Client: The target is a DUF982 domain-containing protein from Mesorhizobium.

Target sequence: MQDQRFETPVRVALGKSGHTIYTVDRVAQAADILLNRWLASPGKKHTAARKACLSVLQRLGAVRHARKAFDEAAAEAGILVEHDPFG

Starting nanobody, numbered sequentially along the chain: QVQLQESGGGLVQPGGSLRLSCAASGFTSNTFSMSWVRQAPGEGREWVSSILWYTGTTYYADSVKGRFTIARDNVKNTLYLLMDSLKSDDTAVYYCARTDFLGDGLSPSWGQGTQVTVSS

Consultant: All structures and binding outcomes here are computed predictions, not measurements.

Client: What happens with L52->Y/T55->Y in the binder's CDR2?

Consultant: L52 rests against target A28, and T55 against target M1. The pair is predicted to weaken binding greatly. No reliable binding arrangement emerges, and neither mutation can be blamed separately yet. The starting design remains the parent.

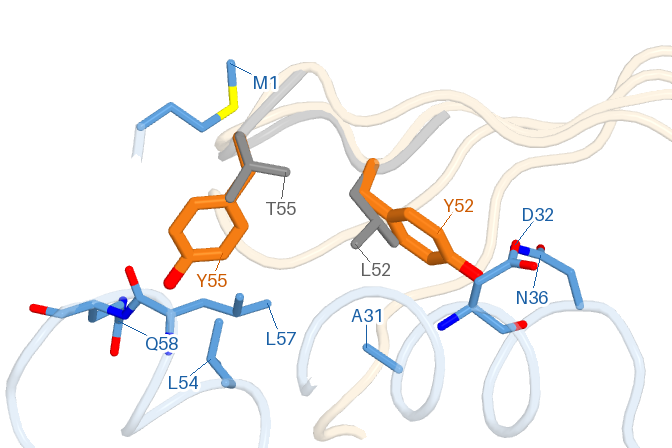
L52->Y/T55->Y laid onto the parent's pose, with old side chains gray, new ones orange and target residues, including M1, D32 and L57, blue. Here and below, any dashes link polar atoms that lie close in one sampled model; the discussion ignores those that don't recur across predictions.

Client: And T31->I in CDR1?

Consultant: T31 touches target L54. Predicted binding is reduced, so threonine stays. Isoleucine touches the same leucine, which leaves the loss unexplained by the contacts.

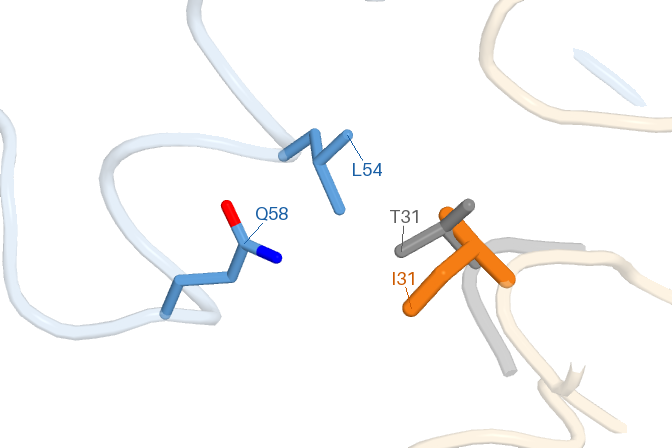
T31->I beside target L54 and Q58.

Client: How about T55->F/G103->N?

Consultant: T55 lies against target M1, while G103 in CDR3 only grazes target R50. Predicted affinity rises, and this candidate becomes the parent. F55 packs against target L54 and L57, and N103 makes a backbone hydrogen bond to R50. Binder L106 also gains target L35, while binder Y54 loses target Q58. An aromatic ring covering helical leucines plausibly helps, though either mutation could contribute.

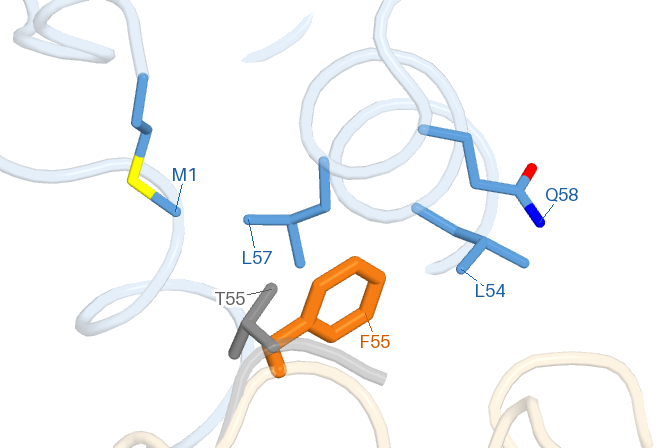
T55->F among target M1, L54, L57 and Q58.

Client: What does L52->Y do alone in this parent?

Consultant: L52 still sits against target A28. Predicted affinity falls sharply, with no dependable pose. The space beside that helix probably cannot take tyrosine's longer, rigid side chain.

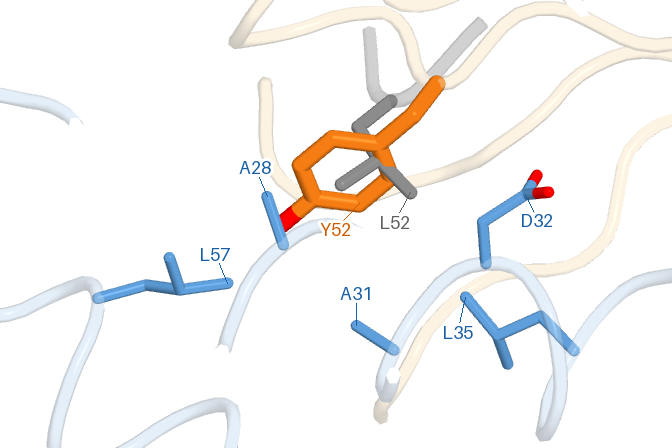
L52->Y near target A28, A31, D32, L35 and L57.

Client: Suppose CDR3 takes L106->Q?

Consultant: L106 contacts target L35, P42 and H46. Predicted binding is essentially unchanged, and the parent is kept. Glutamine finds no lasting partner, and binder S33 loses target L35, so this packing appears dispensable.

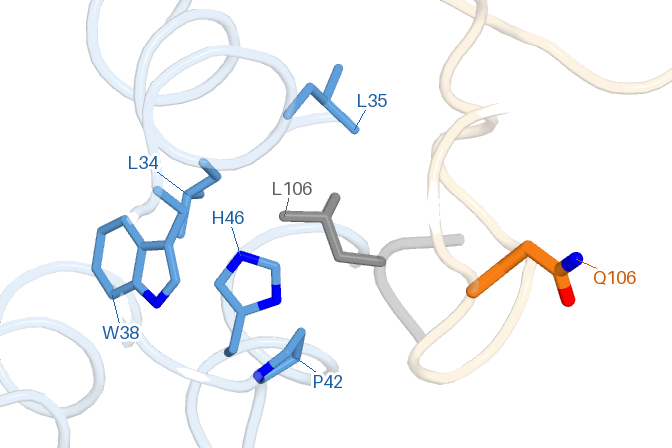
L106->Q with target L35, W38, P42 and H46.

Client: What about L52->V/Y59->D?

Consultant: Both residues touch target A28. Y59 also lies along target Q29 and D32 and hydrogen-bonds to the Q29 backbone. The pair is expected to hurt badly, and the binder cannot be placed with confidence. Shorter side chains may lose packing, and aspartate may repel D32, but these effects are not separated.

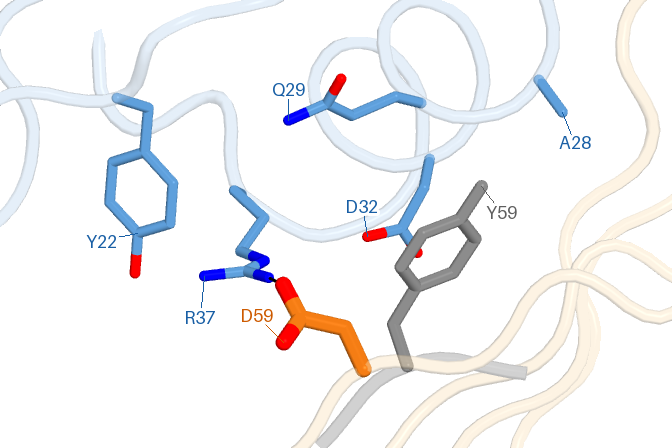
Y59->D near target A28, Q29, D32 and R37.

Client: And F55->L/T99->W?

Consultant: F55 covers target L54 and L57, and T99 in CDR3 meets target L35. Predicted binding is greatly reduced, with no trustworthy pose. Tryptophan might crowd the surface around L35, although losing the ring at 55 could also account for the result.

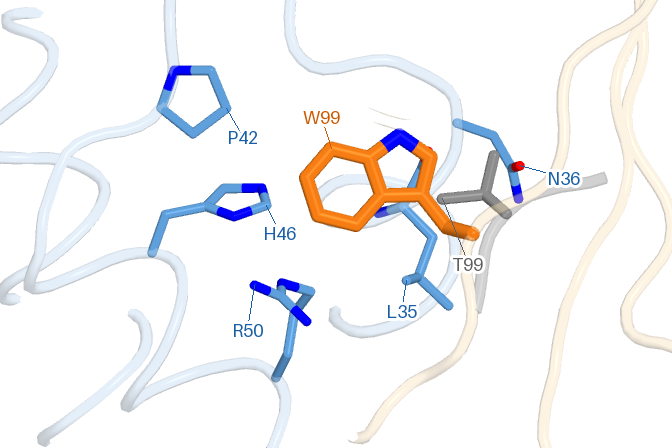
T99->W with target L35, N36, P42, H46 and R50.

Client: What comes of F55->A?

Consultant: This removes the ring lying on target L54 and L57, and is predicted to diminish binding. Alanine keeps no consistent target contact, presumably because its methyl group cannot reach the leucines.

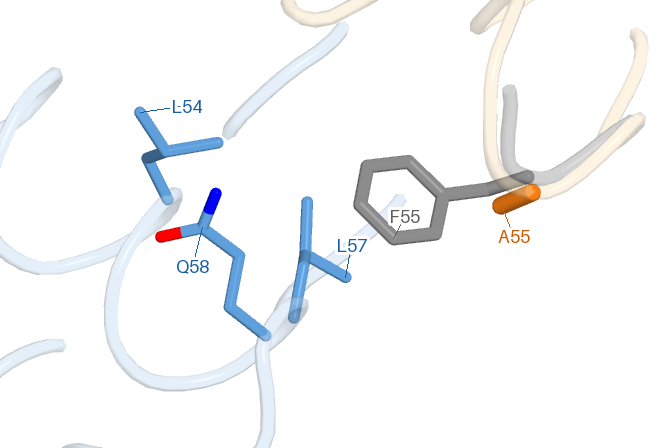
F55->A beside target L54, L57 and Q58.

Client: How does S50->R in CDR2 fare?

Consultant: S50 hydrogen-bonds to target D32 and N36 and nestles against the latter. Predicted affinity falls steeply, and no convincing complex forms. Arginine could in principle pair with D32, but it probably lacks room where a small hydroxyl fits.

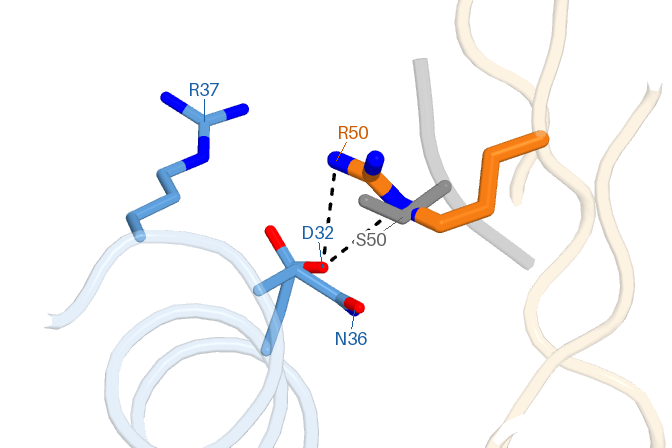
S50->R near target D32, N36 and R37.

Client: What about G105->F in CDR3?

Consultant: G105 only brushes target R50. Predicted binding stays about level, so the mutation is not carried forward. Phenylalanine also just brushes R50, suggesting that its extra surface finds little to cover.

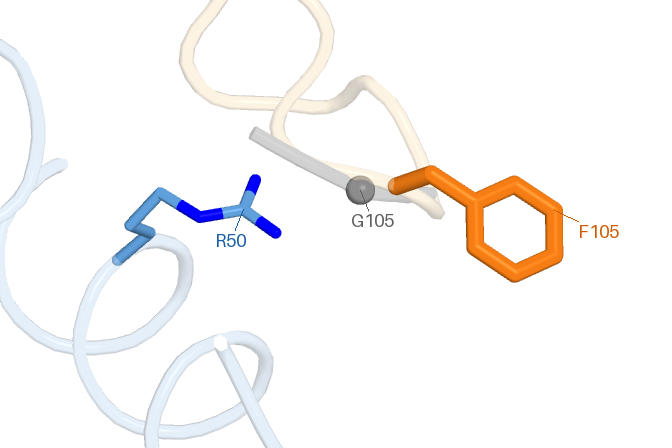
G105->F beside target R50.

Client: And D100->M, in the same loop?

Consultant: D100 has only marginal contact with target L35 and R50. The mutation is predicted to boost binding, and joins F55 and N103 in the new parent. Methionine's contact is just as marginal, and binder S33 loses target L35, so the contacts do not explain the gain. Removing a charge near the interface, or altering the loop's shape, might be responsible.

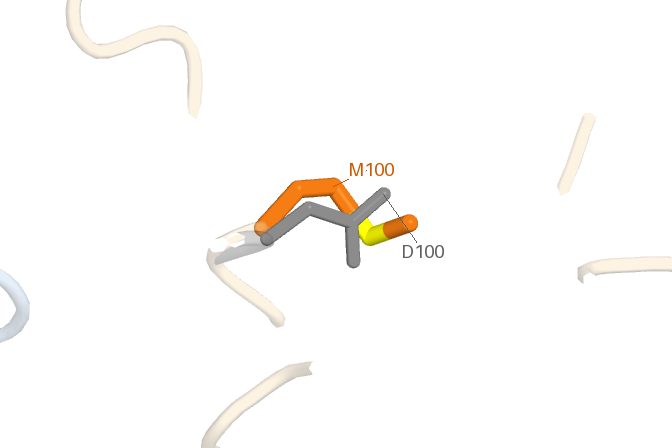
D100->M, with no target residue close enough to draw.

Client: What does F55->S do?

Consultant: In this parent, F55 still rests on target L54 and L57. Serine is predicted to weaken binding severely. The binder adopts a different pose, where S55 makes backbone and side-chain hydrogen bonds with target E82. The ring may therefore help hold the original orientation.

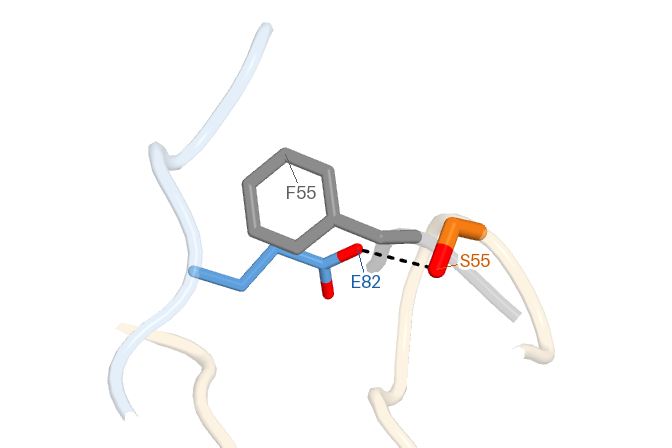
F55->S near target E82, with the parent laid onto the new pose.

Client: And F55->L by itself?

Consultant: Here another hydrophobic side chain replaces the ring on target L54 and L57. Predicted affinity falls a long way. Leucine keeps L57 but trades L54 for target M1 and Q2. Binder S33 regains target L35, and binder Y59 hydrogen-bonds to the target's A28 backbone. Leucine fares worse than alanine did in the previous parent, so phenylalanine's particular fit seems to matter more than hydrophobic bulk.

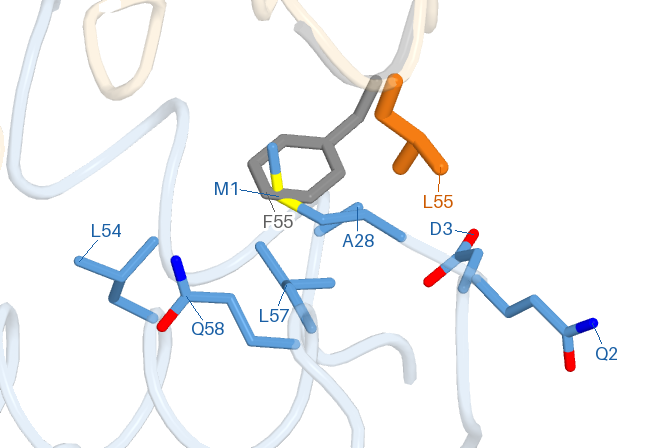
F55->L among target M1, Q2, L54 and L57.

Client: How about F55->D/M100->D?

Consultant: F55 covers the two target leucines, while M100 scarcely reaches target L35 and R50. Predicted binding is heavily reduced. D55 only skims target L57, and D100 remains peripheral, although binder Y54 gains target L57 and Q58 and binder S33 regains L35. A carboxylate probably suits the leucines poorly, but this candidate also undoes the favorable mutation at 100.

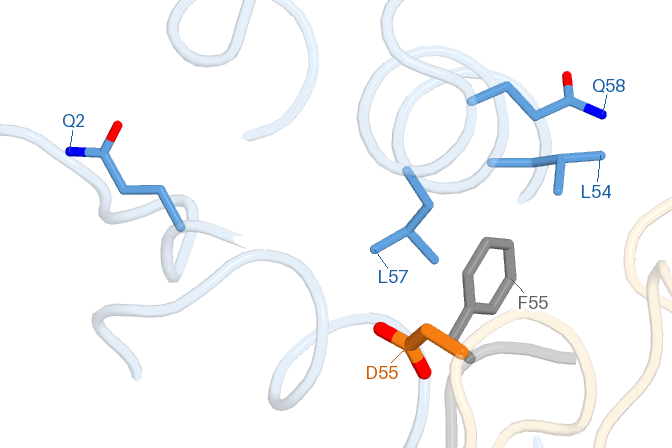
F55->D with target Q2, L54, L57 and Q58.

Client: What happens with Y59->T?

Consultant: Y59 spans target A28, Q29 and D32 and hydrogen-bonds to the Q29 backbone. The mutation is expected to hurt greatly. Threonine touches only D32, forming a hydrogen bond, while binder S50 loses its own bond to that residue. Binder S33 gains target L35, and binder S35 hydrogen-bonds to target N36, but these apparently cannot replace tyrosine's reach along the helix.

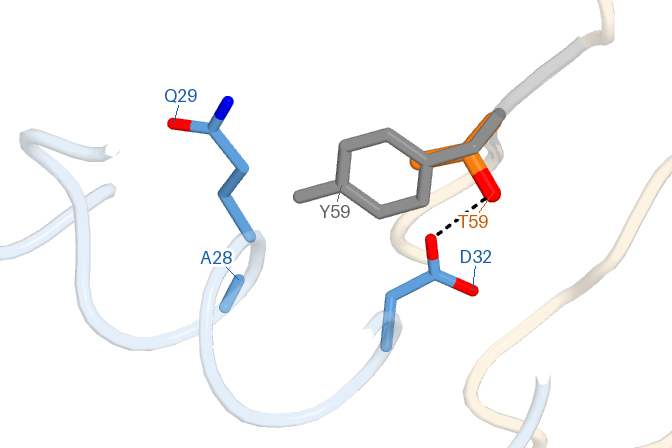
Y59->T beside target A28, Q29 and D32.

Client: And T57->R/Y59->R?

Consultant: Binder T57 leans on target A28, and Y59 on target A28, Q29 and D32. Together the mutations are predicted to diminish binding. R57 keeps A28, forms a salt bridge with target D3 and hydrogen-bonds to the target's Q2 backbone, while binder S33 regains target L35. R59 still touches Q29 and D32, but loses tyrosine's hydrogen bond and sits near target R26. That loss and the like charges may outweigh the gains, though neither mutation is isolated.

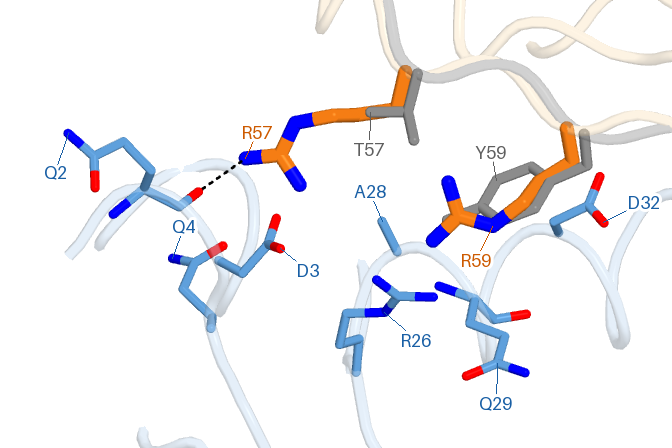
T57->R/Y59->R with target Q2, D3, R26, A28, Q29 and D32.

Client: What about M100->L?

Consultant: M100 hardly touches target L35 and R50. Predicted binding is about the same, and methionine stays. Leucine is equally peripheral, which suggests that the earlier gain comes from replacing aspartate with a nonpolar residue, with no special need for methionine.

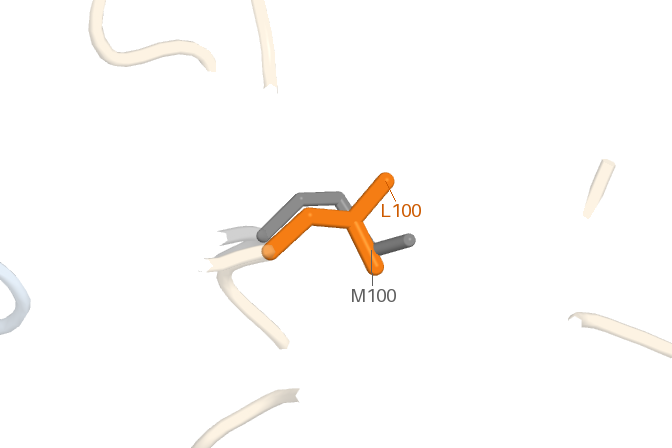
M100->L, with no target residue near enough to show.

Client: Which design comes out best overall?

Consultant: The one carrying T55->F/D100->M/G103->N. Its predicted binding is improved over the start, and its interface is modelled with confidence.

Final sequence: QVQLQESGGGLVQPGGSLRLSCAASGFTSNTFSMSWVRQAPGEGREWVSSILWYFGTTYYADSVKGRFTIARDNVKNTLYLLMDSLKSDDTAVYYCARTMFLNDGLSPSWGQGTQVTVSS

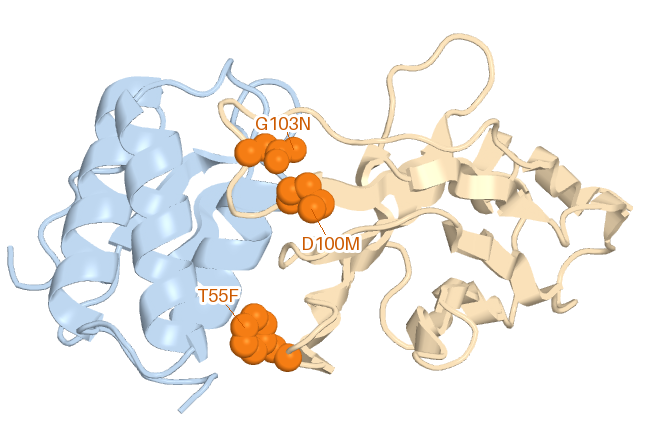
The final complex, with the target pale blue, the binder pale orange and the side chains from T55->F/D100->M/G103->N as orange spheres.

Client: So what does this target want from a binder?

Consultant: The predictions favor a CDR2 closely fitted to the target's helices: phenylalanine at 55 over target L54 and L57, tyrosine at 59 along target A28, Q29 and D32, leucine at 52 against A28, and a small hydrogen-bonding serine at 50 for target D32 and N36. In CDR1, they prefer threonine to isoleucine at 31.

In CDR3, they favor methionine or leucine over aspartate at 100, while 105 and 106 tolerate the mutations tried. Binder F101 packs against target A31, L35, L54 and L57 and, like N103, makes a backbone hydrogen bond to target R50, though neither residue's contribution is tested alone.

They disfavor bulky replacements at 50 and 52, and giving up the ring at 55 or 59, even when the candidate gains hydrogen bonds or a salt bridge.